# Fitting a nanobody to a transposase strand edge

An exposed strand edge poses a mixed chemical problem: it offers backbone hydrogen bonds, with aromatic and charged side chains close by. Here the edge belongs to a bacterial transposase IS111A/IS1328/IS1533 N-terminal domain-containing protein, and the binder is a nanobody. All structures and outcomes below come from computational prediction, not measurement.

Target: MEPQEINVGIDTGSKQLDIFVRPTGQFFSVTNDKNGIKHDIKRLQPLKPKRVLIESTERLELEFVCAAHKAELPIIVCNIIPN

Starting nanobody: EVQLVESGGGLVQPGGSLRLSCAASGRSITDNRMAWYRQAPGKGRELVAGIFASGKTVYADSVKGRFTISRDNAKNTLYLQMNSLRPEDTAVYYCAAARIDPPLIVFQDPNYFGYWGQGTLVTVSS

Predicted starting complex, target first:
Amino acid sequence: MEPQEINVGIDTGSKQLDIFVRPTGQFFSVTNDKNGIKHDIKRLQPLKPKRVLIESTERLELEFVCAAHKAELPIIVCNIIPN
Amino acid sequence: EVQLVESGGGLVQPGGSLRLSCAASGRSITDNRMAWYRQAPGKGRELVAGIFASGKTVYADSVKGRFTISRDNAKNTLYLQMNSLRPEDTAVYYCAAARIDPPLIVFQDPNYFGYWGQGTLVTVSS
């Protein structure tokens, strides 16, 4: 019996993080500050995601990346792919 | 406070199209997290489509490729374009909005939306 792999994508904005959970299709948003990031991590940890993908975006991602790393989430920081 | 009023519902044949509108008043919907929900007879409310503050959109699997959520900030209006309608799309459709800057909103959980319209009925039948 094989658990379904859960992958998380995160889009970073100055005010919020928008979170997309696949394949379950969960969509949520948190404020991009300590309070919102705490809620984000609290929701992601029980899912035991295989990957949590976030794009590097003018350092707006750094607070989440640090918190996710401390929470032992499998965080992956991507650069925007060139054309 | 924001008030939401849906319109555009009606009777349509399978394969047809409808465009729902949700007029907002009291506050701008620019950068707000908003969603369309629907409730079929005897069922709970379910997410149809959502729009993030960034403008990015999400869809329930059952409507992906057929429905498009959008908003017009100048008219303070949220839209749902529904194409290729099926009898199982029959439901009361609701517009929903979050408060600006809640620490968390979950699009699939209606309890995170603080503002709701009264709904507009869509019937898809031969």

Numbering runs sequentially along each chain, without an antibody scheme. Every swap is in the nanobody, and each variant is compared with the reference, the best design so far.

## CDR2 and its neighbors

Problem: Lys56 in CDR2 forms a salt bridge with target Asp11. What does Lys56Arg do?

Solution: The prediction is about level, so lysine stays. Arginine keeps the bridge and contacts target Phe20, but approaches the like charge of target Arg22. Binder Ser54 loses its hydrogen bond to target Asp18, and binder Leu104 its contact with target His39. Gains and losses may cancel.

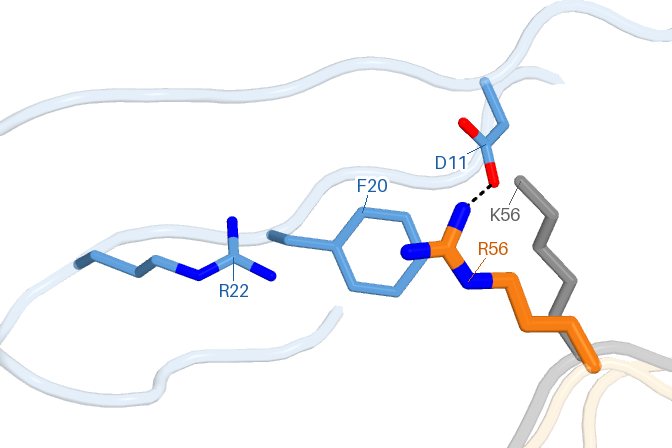
Lys56Arg, with the old side chain gray, the new one orange, and target Asp11, Phe20 and Arg22 blue. The close-ups each come from a single predicted structure, whose polar contacts are dashed; the description keeps to bonds found in a majority of the models.

Problem: Arg33 in CDR1 hydrogen-bonds to target Ser29, while Tyr112 in CDR3 grazes target Arg43. How do Arg33Asn and Tyr112Trp fare together?

Solution: The calculation shows no clear preference, and the reference stands. Asn33 bonds to target Gln16 and Ser29, while Trp112 finds no lasting partner. Binder Asp31 gains a salt bridge to target Lys15, and binder Phe52 reaches target Phe28, yet these additions bring no net benefit.

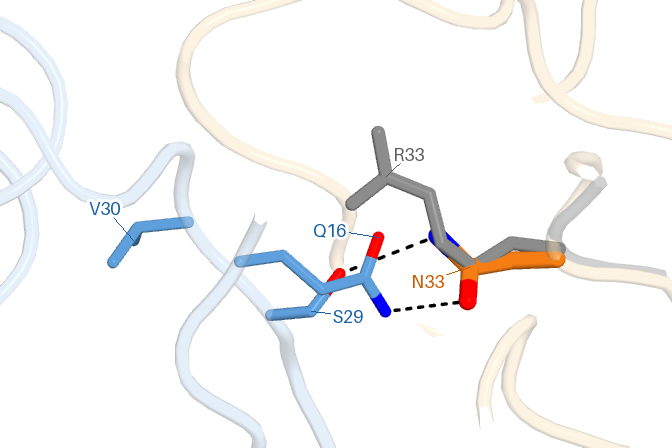
Arg33Asn beside target Gln16, Ser29 and Val30.

Problem: Phe52 in CDR2 rests against target Asp18, Phe20 and Ser29. What follows from Phe52Ile?

Solution: The swap is strongly disfavored by the calculation and is dropped. No reliable binding arrangement emerges. Isoleucine is also hydrophobic, but probably cannot cover the surface that a broad, flat ring does.

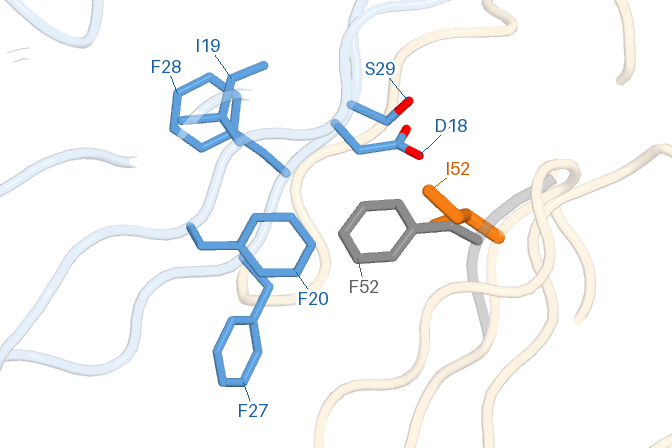
Phe52Ile overlaid on the reference pose, near target Asp18, Phe20 and Ser29.

Problem: Ala53 in CDR2 only brushes target Gln16. What is the effect of Ala53His?

Solution: The predicted effect is neutral, and alanine remains. Histidine lies against target Gln16, while binder Ile105 loses its packing with target Ser29, perhaps an even trade.

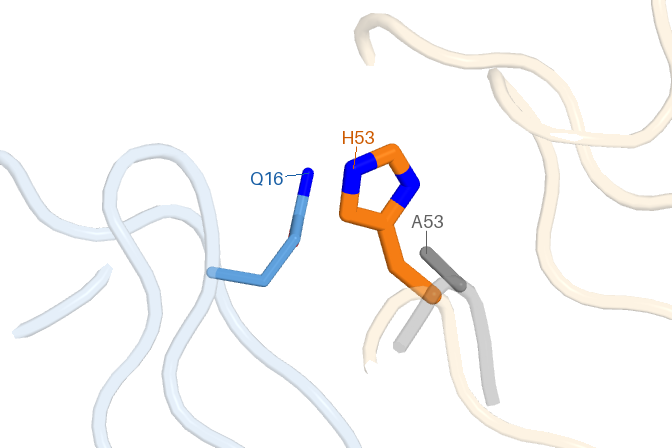
Ala53His beside target Gln16.

Problem: Binder Lys56 pairs with the negative charge of target Asp11. How does Lys56Tyr compare?

Solution: It comes out behind in the prediction and is set aside. Its placement is uncertain. Since arginine is tolerated here and neutral tyrosine is not, the positive charge probably matters.

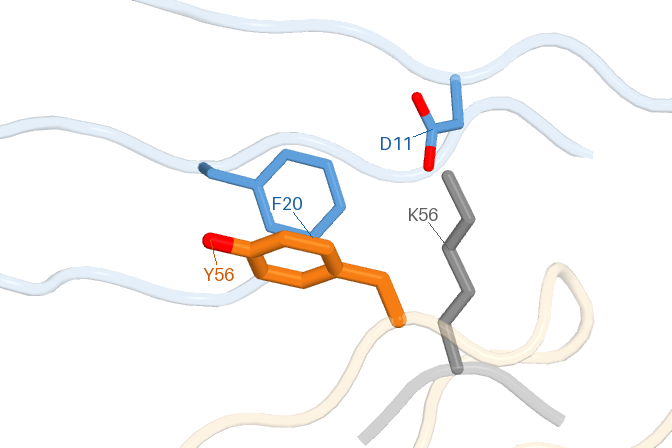
Lys56Tyr with target Asp11 and Phe20.

## The target's sheet and helix

Problem: Val58 in CDR2 contacts target Phe20 and Phe27, and Leu104 in CDR3 sits against target Phe28, Val30, His39 and Arg43. What do Val58Ile and Leu104Ile change?

Solution: Predicted binding hardly moves, and neither swap is kept. Ile58 retains both partners, Ile104 loses target Arg43, and binder framework residue Leu47 loses target Phe27. Similar hydrophobic side chains seem acceptable, at least as a pair.

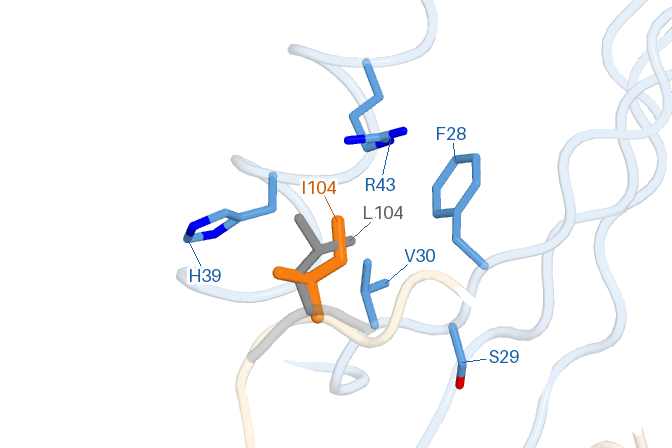
Leu104Ile among target Phe28, Val30, His39 and Arg43.

Problem: Ser54 in CDR2 hydrogen-bonds to target Asp18. What happens with Ser54Asp?

Solution: It is predicted to impair binding severely, so serine stays. The variant has no dependable pose. A likely cause is that a hydrogen-bond donor gives way to a carboxylate, which would repel target Asp18.

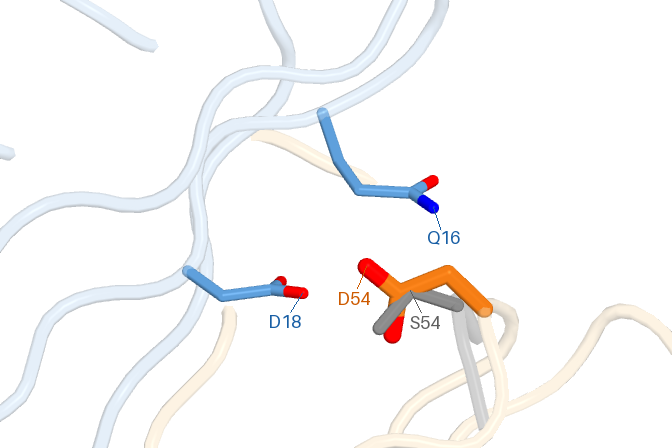
Ser54Asp superimposed on the reference pose, with target Gln16 and Asp18.

## CDR3 along the strand edge

Problem: Gln108 in CDR3 hydrogen-bonds to the backbone of target Gly25 and Phe27, and leans on target Gln26 and Phe27. How does Gln108Trp fare?

Solution: The predicted effect is strongly negative, and the reference is unchanged. The complex cannot be modelled with confidence. Tryptophan is bulky and probably cannot replace an amide that both donates and accepts hydrogen bonds.

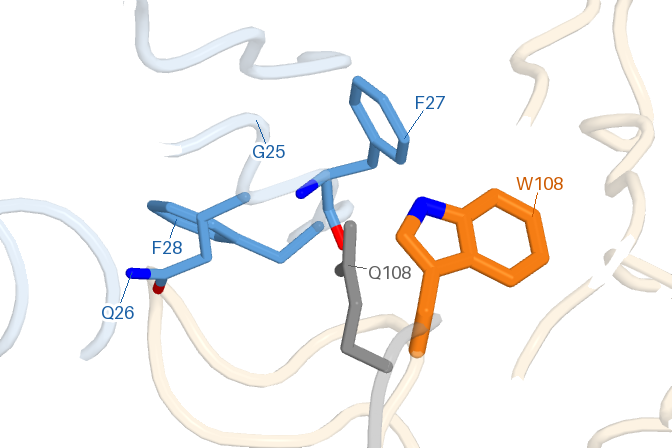
Gln108Trp laid over the reference pose, with target Gly25, Gln26, Phe27 and Phe28.

Problem: Binder Pro103 makes a backbone hydrogen bond with target Thr31 and touches target His39. What does Pro103Thr do?

Solution: The variant roughly ties in the prediction, so proline is retained. Threonine preserves both interactions, although binder Leu104 loses target His39. The bond uses main-chain atoms, which may explain the tolerance.

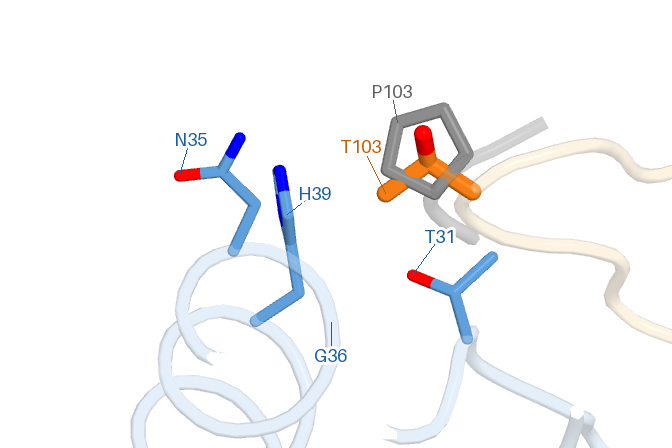
Pro103Thr near target Thr31, Asn35, Gly36 and His39.

Problem: Binder Ile105 pairs backbone to backbone with target Ser29 and also packs against it. What comes of Ile105Leu?

Solution: Leucine is disfavored by the calculation and is not adopted. Its contacts cannot be assigned reliably. Isoleucine branches at the beta carbon, which suits an extended strand, so moving the branch outward may weaken the pairing.

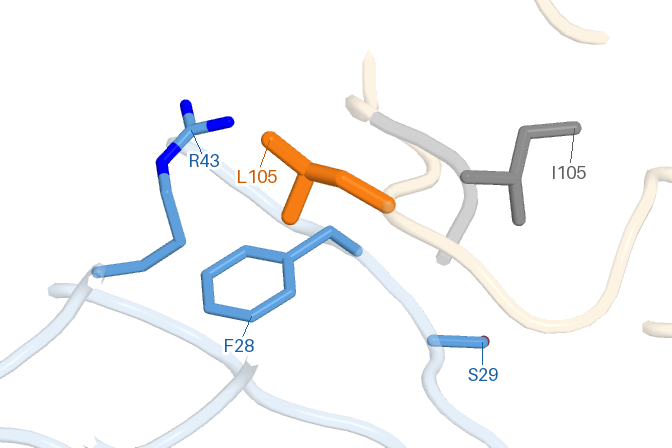
Ile105Leu with target Phe28, Ser29 and Arg43.

Problem: Binder Asp101 lightly touches target Thr31, and binder Ile105 pairs with target Ser29. What about Asp101Asn with Ile105His?

Solution: The pair comes out far behind in the prediction and is discarded. No trustworthy pose results. Losing the beta branch at position 105 is a plausible cause, but the two swaps cannot be separated.

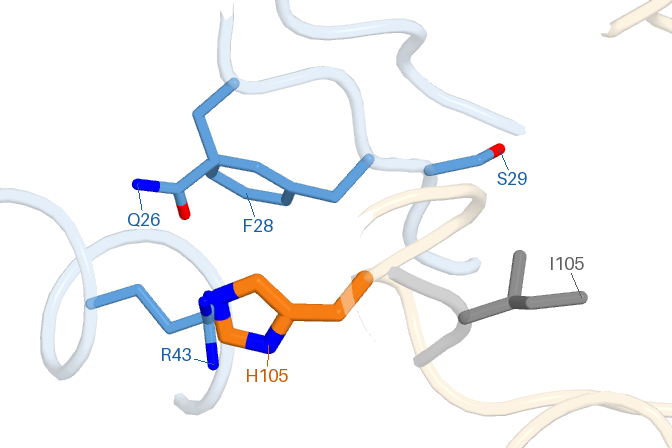
Ile105His overlaid on the reference pose, near target Gln26, Phe28, Ser29 and Arg43.

## The loops around the target's strands

Problem: Binder Arg33 hydrogen-bonds to target Ser29. What does Arg33Asn do alone?

Solution: It is predicted to improve binding, and this variant becomes the reference. Asn33 bonds to target Gln16, binder Phe52 gains target Phe28, and binder Ile105 loses its packing with target Ser29. The shorter amide may fit this polar patch more easily. By comparison, Tyr112Trp appears to offset the benefit in the earlier pair.

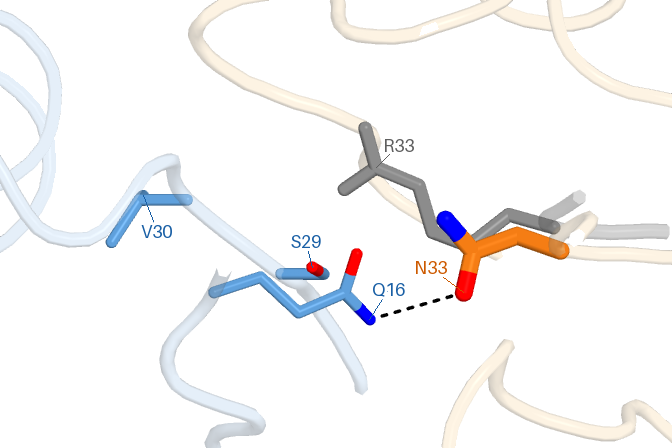
Arg33Asn with target Gln16, Ser29 and Val30.

Problem: Binder Ala53 skims target Gln16, and Val106 in CDR3 contacts target Phe28. How do Ala53Met and Val106Tyr fare?

Solution: Together they are heavily disfavored by the calculation, and both are dropped. The binding geometry is unresolved. Because position 53 tolerates histidine, crowding by Tyr106 is a reasonable suspicion, though unproven.

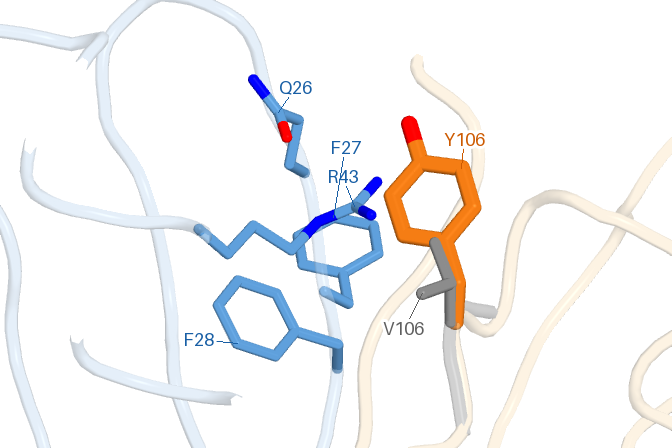
Val106Tyr near target Gln26, Phe27, Phe28 and Arg43.

Problem: Binder Ile105 now meets target Ser29 through its backbone hydrogen bond alone. What follows from Ile105Val?

Solution: The predicted effect is positive, and Val105 joins Asn33 in the reference. The backbone bond persists, and binder Asn33 adds a bond to target Ser29. Unlike leucine, valine keeps the beta branch, and its smaller size may let neighbors settle closer.

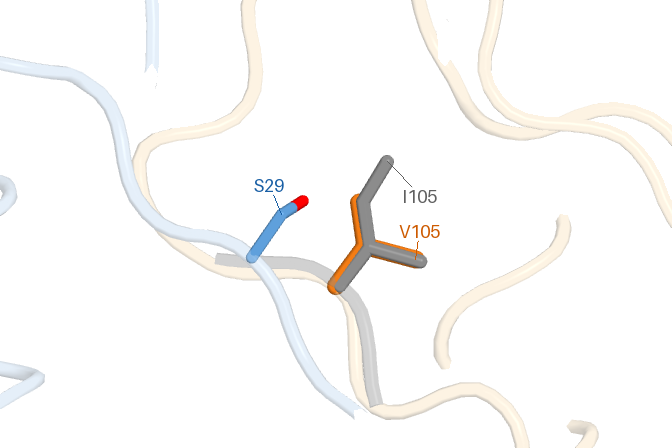
Ile105Val beside target Ser29.

Problem: Binder Val58 rests on target Phe20 and Phe27, while Pro102 in CDR3 just reaches target Thr31. What do Val58Gly and Pro102Asp do together?

Solution: They come out far ahead in the prediction, and both enter the reference. Gly58 only grazes target Phe27, and Asp102 remains marginal at target Thr31. Binder Phe52, Pro103 and Phe107 gain contacts with target Phe27, Asn35 and Phe28, respectively. Binder Lys56 loses packing with target Asp11 and Phe20 but keeps its salt bridge. The loops may seat themselves better, although neither swap can be credited alone.

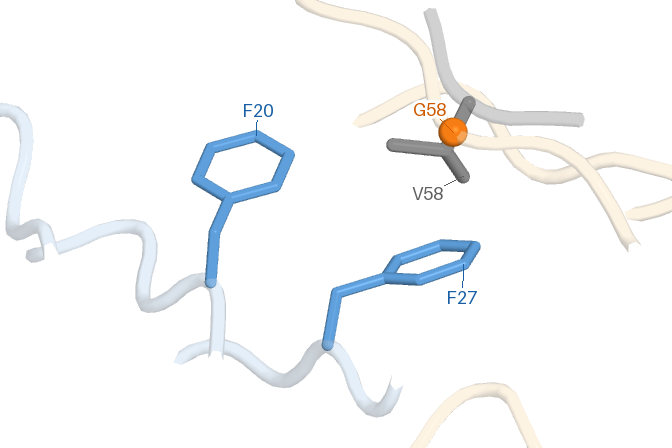
Val58Gly with target Phe20 and Phe27.

Problem: Binder Phe52 now contacts target Asp18, Phe20, Phe27, Phe28 and Ser29. What is the effect of Phe52Asp?

Solution: The swap is predicted to impair binding greatly, so phenylalanine stays. No convincing complex forms in the model. Aspartate removes the ring, as isoleucine does, and probably adds repulsion from target Asp18.

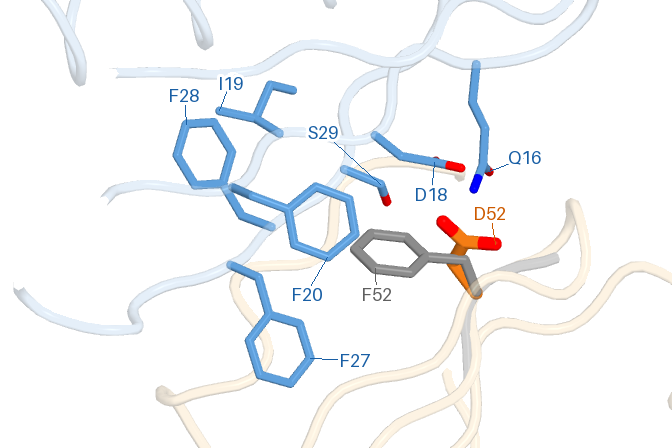
Phe52Asp superimposed on the reference pose, among target Asp18, Phe20, Phe27, Phe28 and Ser29.

## The whole interface

The best design carries Arg33Asn, Val58Gly, Pro102Asp and Ile105Val, and comes out far ahead of the start in the prediction, with a confidently modelled interface.

Final nanobody: EVQLVESGGGLVQPGGSLRLSCAASGRSITDNNMAWYRQAPGKGRELVAGIFASGKTGYADSVKGRFTISRDNAKNTLYLQMNSLRPEDTAVYYCAAARIDDPLVVFQDPNYFGYWGQGTLVTVSS

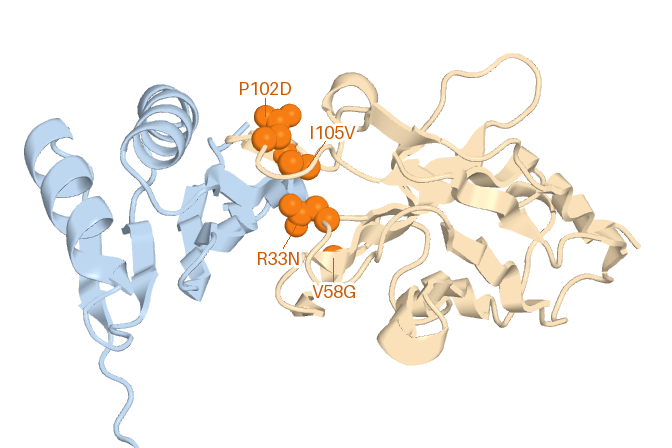
The final complex, with the target pale blue, the binder pale orange and the side chains that differ from the start as orange spheres.

The predictions favor a binder whose CDR3 extends the target's sheet, with positions 103, 105 and 107 bonding to the backbone of target Thr31, Ser29 and Phe27. They prefer small, beta-branched valine at 105 and glutamine at 108, and the best design keeps hydrophobic side chains at 104, 106 and 107 against target Phe28.

Elsewhere in the binder, they favor an aromatic ring at 52, a small hydrogen-bond donor at 54, a positive charge at 56 and a short amide at 33. Gly58 and Asp102 are supported only as a pair.

The calculations argue against acids facing target Asp18, loss of the ring at 52 or the charge at 56, leucine at 105 and tryptophan at 108. Histidine at 105 and tyrosine at 106 also warrant caution, though each appears only alongside another swap.